# Substitutions in a minibinder against an Hpt domain-containing protein

The target is an Hpt domain-containing protein from Acetobacteraceae.

Target sequence: MKAAVSGSAYVDPAQAVCHRRGVDILDPQIARELAAELPPDVFAEVLRTFEADLTRLAAEMQQAARQGDAEGCRRSAHALAGTAASIGAQALERVARLALGPDPRPTGQPELEEVQRILHATLQALRALPETCPRP

Starting binder sequence: QNFYEKLKEIAKSPGKNPRGESLAKLLYELYKKIESEEERKRRERVVERFLPYFEERIKEEEKQ

All structures and binding outcomes here come from computation, not from experiment.

## E39K and R43I

Together, E39K and R43I bring a predicted gain in complex formation over the starting binder. Both lie in the binder's helix 3. Position 39 makes no consistent contact as either Glu or Lys, while Ile43 gives up the arginine's hydrogen bond to the backbone of target Glu37 and only grazes that residue. These contacts do not explain the gain. The mutant becomes the parent, the best design so far and the basis of the next comparison.

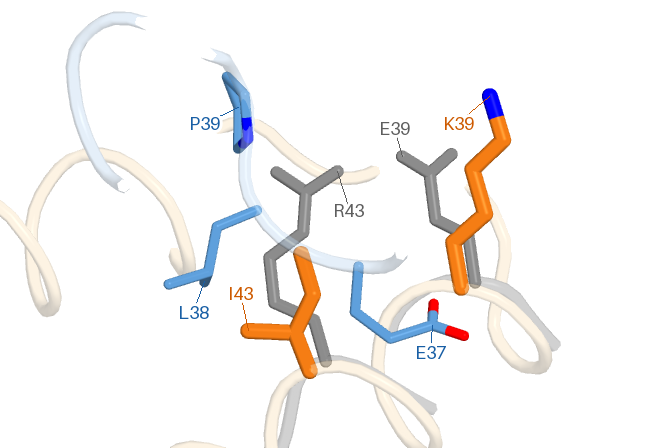
R43I and E39K near target Glu37, Leu38 and Pro39, with old side chains in gray, new ones in orange and target residues in blue. Each close-up shows one of several predicted models, with close polar atoms joined by dashes; some don't hold up in repeat predictions, and the text doesn't count them.

## R19Q, L26R and L27D

Combining R19Q, L26R and L27D sharply decreases the binder's predicted affinity. In the parent, loop residue Arg19 rests against target Thr49, while in helix 2 Leu26 meets target Val42 and Glu45 and Leu27 brushes Val42. The mutant cannot be placed reliably on the target. Putting charges beside a nonpolar valine is a plausible cause, though no substitution is tested alone. The parent is kept.

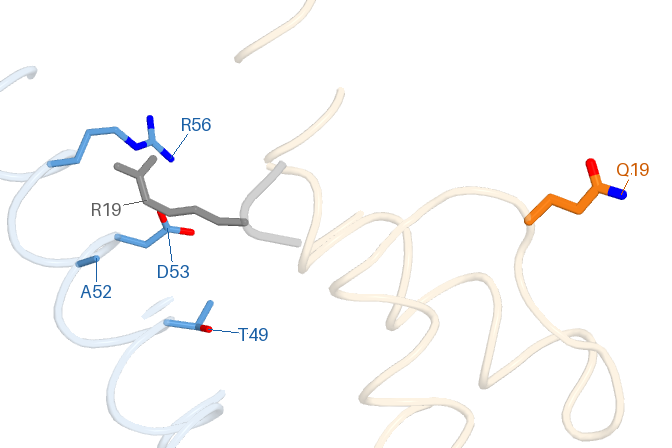
R19Q, laid onto the parent's pose, near target Thr49, Ala52, Asp53 and Arg56.

## F50L and Y53V

If the binder takes on F50L and Y53V, its engagement with the target is expected to be severely impaired. In helix 3, binder Phe50 sits among target Leu34, Val46, Phe50, Ser86 and Ile87. Binder Tyr53 lies against target Phe50, Asp53 and Thr83 and hydrogen-bonds to Asp53. No dependable complex emerges for the mutant, probably because the smaller aliphatic side chains underfill this patch and offer no hydrogen bond. Both aromatics stay.

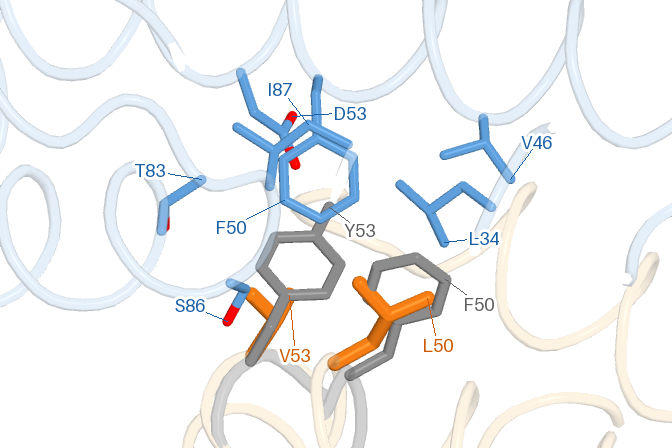
F50L and Y53V among target Leu34, Val46, Phe50, Asp53, Thr83, Ser86 and Ile87.

## I43R, V46W and Y53V

With I43R, V46W and Y53V, predicted binding deteriorates greatly relative to the parent. Arg43 restores the starting residue near target Glu37. Tryptophan replaces a compact valine that fits against target Glu33, Leu34 and Glu37, and Val53 again removes the tyrosine's ring and hydroxyl. The mutant's position on the target is unresolved. Crowding at 46, a cavity at 53 or both could be responsible, and none of the substitutions is kept.

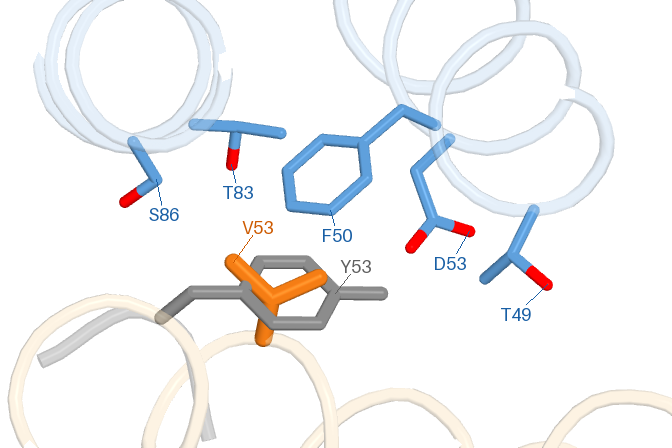
Y53V beside target Thr49, Phe50, Asp53, Thr83 and Ser86.

## Y53W

Taken alone, Y53W is predicted to bind the target much more tightly than the parent. Trp53 retains the tyrosine's contacts with target Phe50, Asp53 and Thr83, including the hydrogen bond to Asp53, and extends to Thr49. The indole likely suits this partly polar surface because it covers more area while still donating a hydrogen bond. Elsewhere, binder Arg19 meets target Arg56, binder Glu60 approaches the like-charged target Glu60, and binder Leu30 leaves target Val42. This mutant is the new parent.

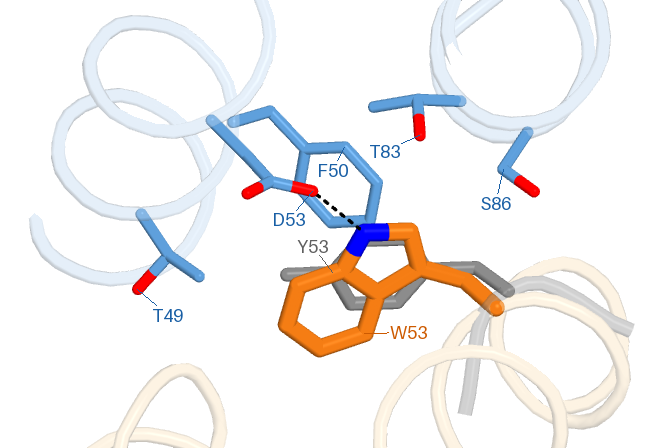
Y53W beside target Thr49, Phe50, Asp53, Thr83 and Ser86.

## S22T, I43V and V46I

For S22T, I43V and V46I, the computed consequence for complex formation is a gain. In helix 2, Thr22 settles against target Glu45, where serine only skimmed Glu45 and Arg48. Val43 remains marginal, grazing target Glu37 but no longer Leu38. Ile46 keeps the valine's contacts with target Glu33, Leu34 and Glu37 and adds Leu38. The extra methyl groups at 22 and 46 may tighten the fit, although their effects are not separated. All three substitutions carry forward.

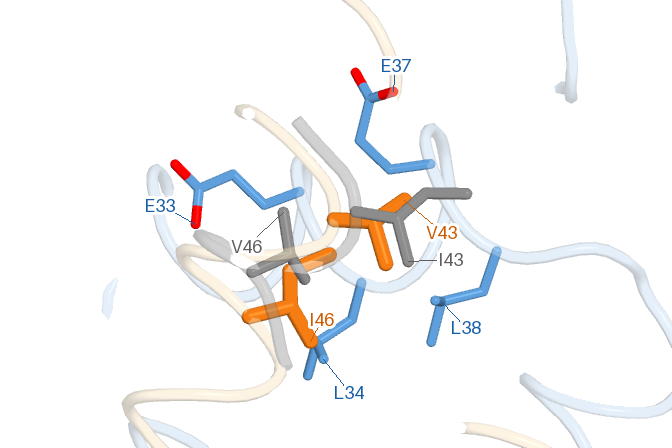
V46I and I43V near target Glu33, Leu34, Glu37 and Leu38.

## L30F and W53Y

Within the binder, L30F with W53Y decreases the modelled affinity for the target. Phe30, in helix 2, adds target Leu38 to the leucine's contact with Pro39. Tyr53 touches the same residues as tryptophan but lacks the hydrogen bond to target Thr83 that Trp53 makes in the current parent. Binder Arg57 also loses its bond to Thr83, and binder Arg19 moves from target Arg56 toward Arg48 and Thr49. The reversion at 53 is the likelier cause, given the earlier Y53W result. The parent stands.

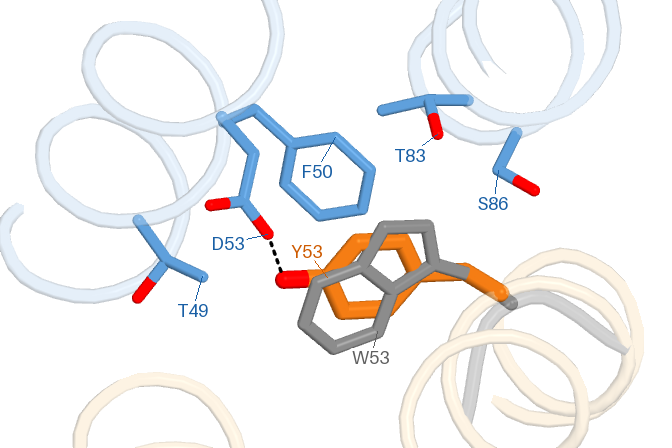
W53Y beside target Thr49, Phe50, Asp53, Thr83 and Ser86.

## S13N, L30F and Y31F

With S13N, L30F and Y31F, engagement with the target is predicted to be roughly preserved. Binder positions 13, in a loop, and 31, in helix 2, make no lasting target contact before or after. Phe30 again reaches target Leu38, and binder Leu27 closes on target Val42. These additions may be offset as binder Ile46 loses target Leu38 and binder Arg49 loses its salt bridge to target Glu33. The mutant is not adopted.

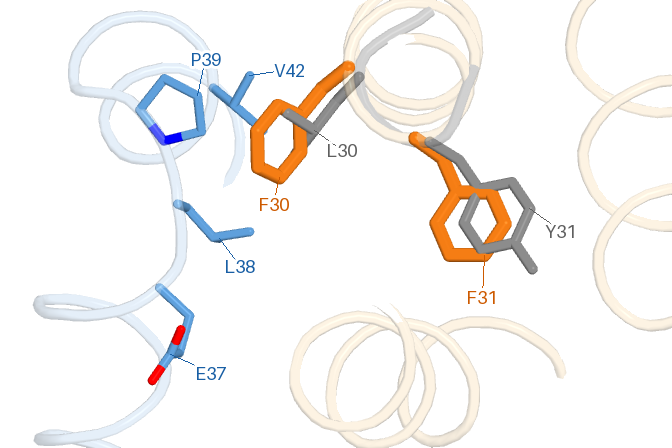
L30F and Y31F near target Glu37, Leu38, Pro39 and Val42.

## L30F

For L30F alone, predicted binding remains about level with the parent. The ring contacts target Leu38 as well as Pro39, and binder Leu27 again meets target Val42, yet the added contact brings no clear benefit. This loop of the target appears to accept either hydrophobic side chain, which further implicates W53Y in the earlier paired loss. Leu30 is retained.

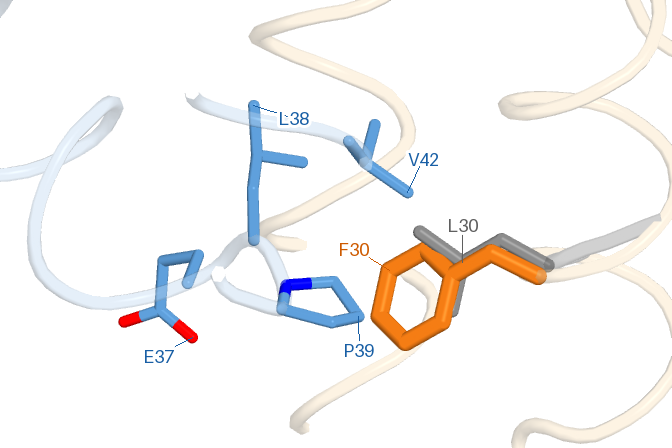
L30F near target Glu37, Leu38, Pro39 and Val42.

## L23Q and W53L

The mutant carrying L23Q and W53L is expected to bind far less tightly than the parent. Binder Leu23, in helix 2, lies across target Glu45, Val46 and Thr49, and glutamine brings a polar amide to that spot. Leu53 has neither the indole's breadth nor its ability to hydrogen-bond to target Asp53 and Thr83. No credible binding arrangement is found, and either change could account for that. The parent is unchanged.

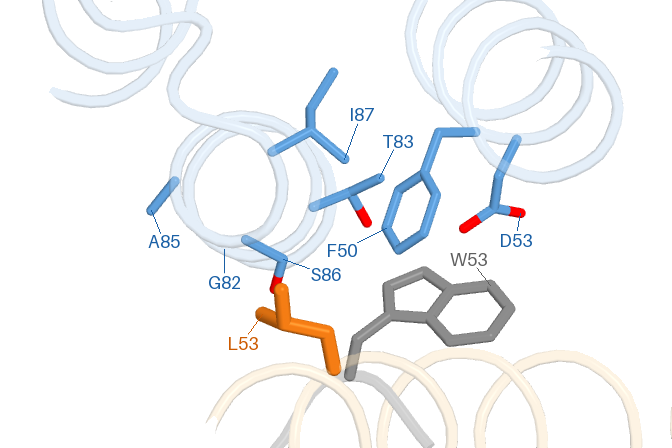
W53L, laid onto the parent's pose, near target Phe50, Asp53, Thr83, Ser86 and Ile87.

## R19A, R49L and R57Y

R19A, R49L and R57Y together produce a large predicted loss in complex formation. In the parent, Arg19 lies against target Arg56 despite their like charges. In helix 3, Arg49 contacts target Ile30 and Ser86 and pairs with Glu33, while Arg57, also near target Arg56, pairs with Asp53 and hydrogen-bonds to Thr83. The mutant has no trustworthy docked structure. Removing the partners of these acidic residues probably contributes, but the substitutions are not isolated. The arginines stay.

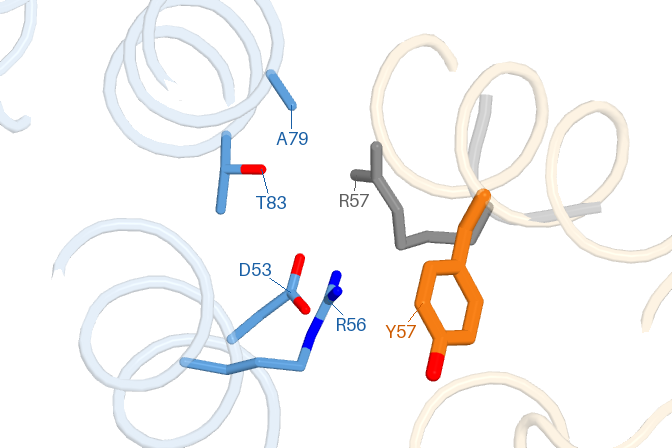
R57Y, laid onto the parent's pose, near target Asp53, Arg56, Ala79 and Thr83.

## E37P

The E37P change leaves the binder's computed affinity essentially unaltered. Binder position 37 lies in helix 3 and has no persistent target contact as either residue. Proline usually disrupts helices, but it is often accommodated in the first turn, which may explain the tolerance here. With no advantage, it is not carried forward.

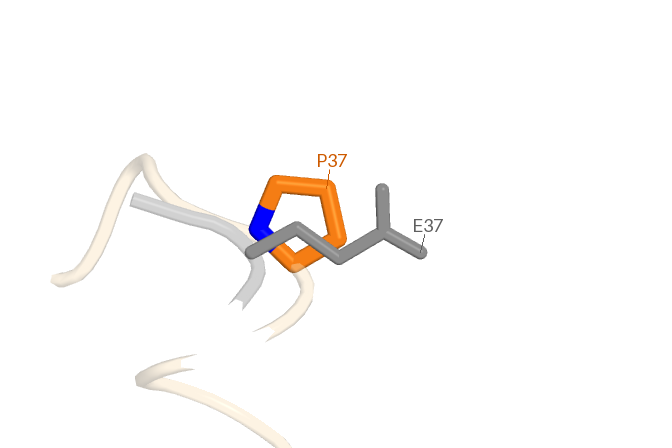
E37P on the binder, with no target residue close enough to be drawn.

## L23G and E60Q

If the binder takes on L23G and E60Q, its predicted engagement is strongly impaired. Gly23 loses the leucine's contacts with target Glu45, Val46 and Thr49. In helix 3, Gln60 still touches and hydrogen-bonds to target Arg56 but cannot form the glutamate's salt bridge.

The binder also shifts. Its Thr22 moves onto target Val46 and Thr49 and hydrogen-bonds to Glu45, while its Leu26 leaves target Val42 and Glu45 and its Arg19 leaves target Arg56. This suggests that Leu23 helps seat helix 2, though the lost charge may matter too. The mutant is discarded.

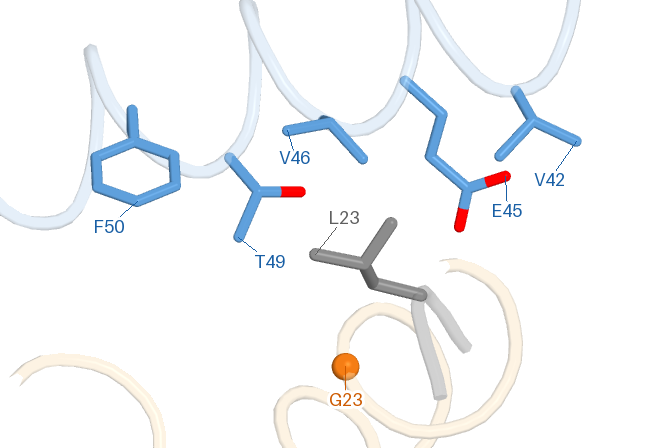
L23G opposite target Val42, Glu45, Val46, Thr49 and Phe50.

## R42H and E60D

For R42H with E60D, modelled binding deteriorates steeply relative to the parent. Binder Arg42, in helix 3, lies along target Glu37 and forms a salt bridge with it, and binder Glu60 pairs with target Arg56. Histidine is shorter than arginine and mostly neutral, while aspartate keeps the glutamate's charge with less reach. Both ion pairs are therefore at risk, and the mutant cannot be docked with confidence. Neither substitution is kept.

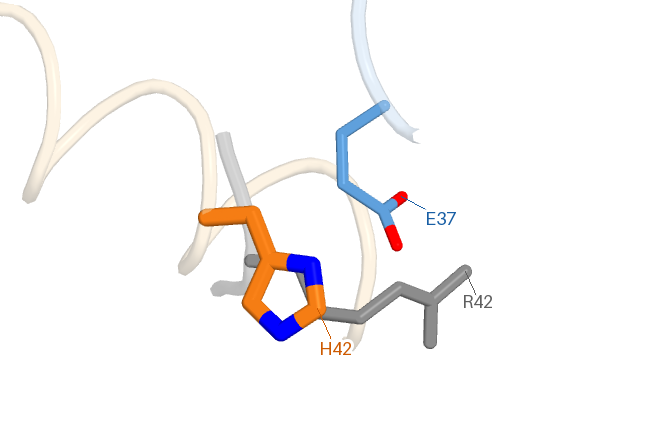
R42H, laid onto the parent's pose, beside target Glu37.

## E60D

By itself, E60D is predicted to bind much less tightly than the parent. Asp60 holds no regular contact with the target, so the salt bridge to target Arg56 disappears. Escaping the nearby like charge of target Glu60 does not compensate. A side chain shorter by one methylene seems unable to span the gap, suggesting that reach is needed along with charge. Binder Glu60 remains.

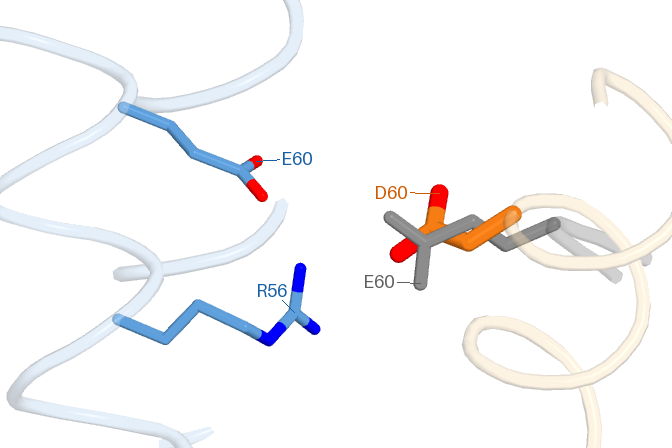
E60D near target Arg56 and Glu60.

## R42Y

The predicted consequence of R42Y for complex formation is a large loss. Tyrosine offers bulk and a hydroxyl, but it cannot replace the arginine's salt bridge to target Glu37, and the mutant finds no well-defined position on the target. This single substitution suggests that size and hydrogen bonding are not enough at 42. The parent is kept.

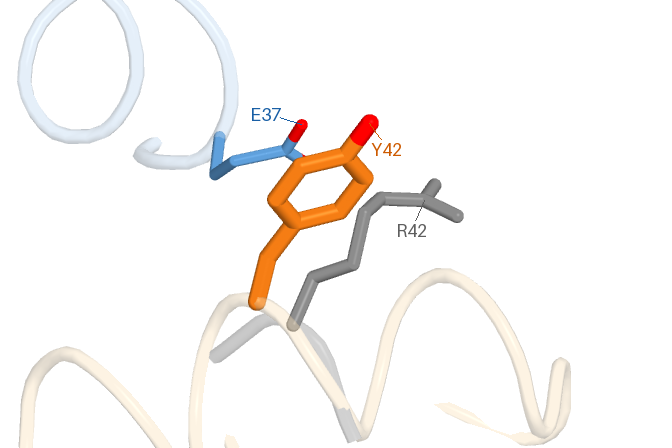
R42Y, laid onto the parent's pose, beside target Glu37.

## K39L and R57K

K39L combined with R57K greatly decreases the expected affinity. Although Lys39 made no consistent contact when introduced, in the current parent it lies against target Glu37, forming a salt bridge and a hydrogen bond to its backbone. Leucine can form neither. Lys57 keeps its charge but lacks the guanidinium group that bridges target Asp53 and Thr83. The modelled complex is too uncertain to show which change matters more, and both are dropped.

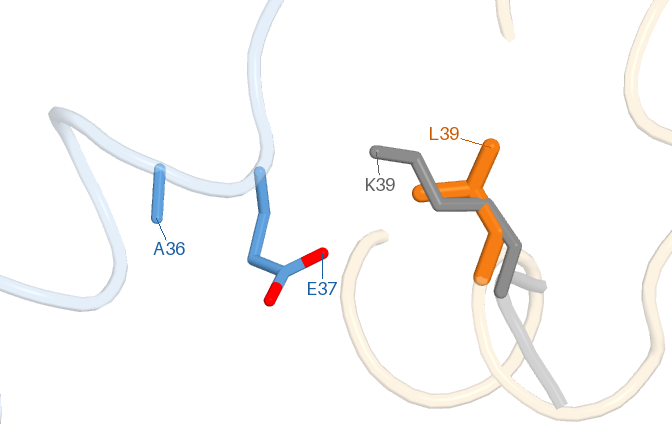
K39L, laid onto the parent's pose, near target Ala36 and Glu37.

## R42T

With R42T, the binder's engagement is predicted to be badly impaired. Threonine is short and uncharged, so it is poorly suited to reach or pair with target Glu37, and again no reliable complex results. Together with the tyrosine and histidine mutants, this points to a need for a long, positively charged side chain. Arg42 is retained.

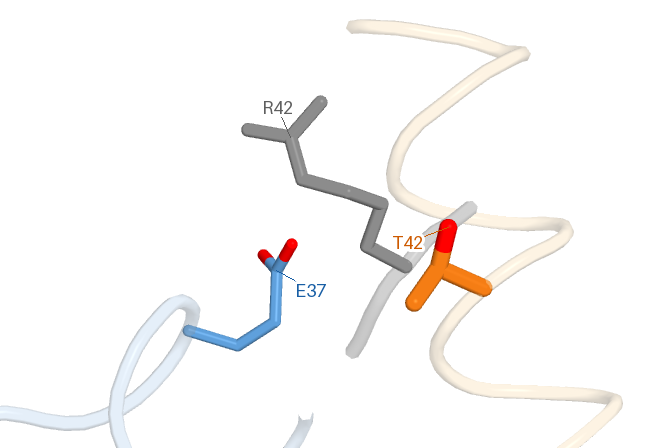
R42T beside target Glu37.

## L27I

For L27I, computed binding deteriorates relative to the parent. Both side chains only skim target Val42 from helix 2, so the local contacts do not explain the loss. Farther away, binder Trp53 loses its hydrogen bond to target Thr83, perhaps because the β-branched isoleucine alters how the binder's helices sit together. Leu27 stays.

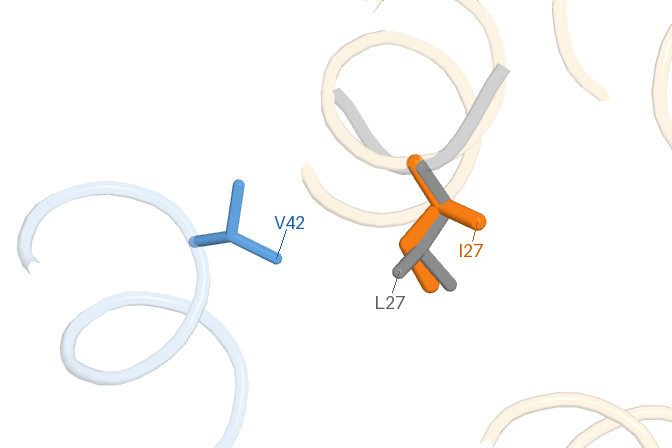
L27I near target Val42.

## The final design

The best design is the parent established by S22T, I43V and V46I. It differs from the starting binder by S22T, E39K, R43V, V46I and Y53W. It is predicted to bind much more strongly than the start, with a confidently modelled interface.

Final binder sequence: QNFYEKLKEIAKSPGKNPRGETLAKLLYELYKKIESEEKRKRVERIVERFLPWFEERIKEEEKQ

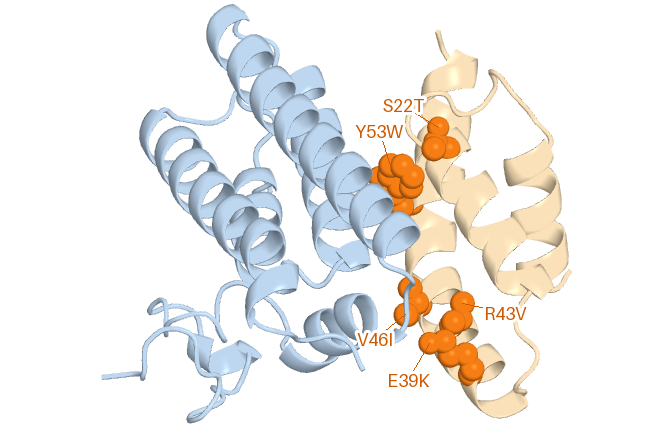
The whole final complex, with the target in pale blue, the binder in pale orange and side chains that differ from the start as orange spheres.

## What the target wants from a binder

The predictions favor a hydrophobic, aromatic center on the binder's helix 3. Tryptophan is preferred at 53, where it covers target Thr49 and Phe50 and hydrogen-bonds to Asp53 and Thr83. Beside it, binder Phe50 meets target Leu34, Val46, Phe50 and Ser86, and binder Ile46 fits against target Glu33, Leu34, Glu37 and Leu38. Helix 2 adds Thr22, Leu23 and Leu26 along the target surface from Val42 to Thr49. Most of these preferences, apart from Trp53, rest on combined substitutions.

Around that center, the models favor long side chains of complementary charge. The clearest cases are binder Arg42, facing target Glu37, and binder Glu60, facing target Arg56. Binder Lys39 also pairs with target Glu37, Arg45 and Arg49 with target Glu33, and Arg57 with target Asp53, though their separate contributions are untested.

The predictions argue against neutralizing or shortening these charged residues, shrinking the aromatics at 50 and 53, placing polar residues or glycine among the helix 2 leucines, and using isoleucine at 27. Tryptophan at 46 is also suspect. Binder positions 13, 30, 31 and 37 tolerate the substitutions tried, with no predicted gain.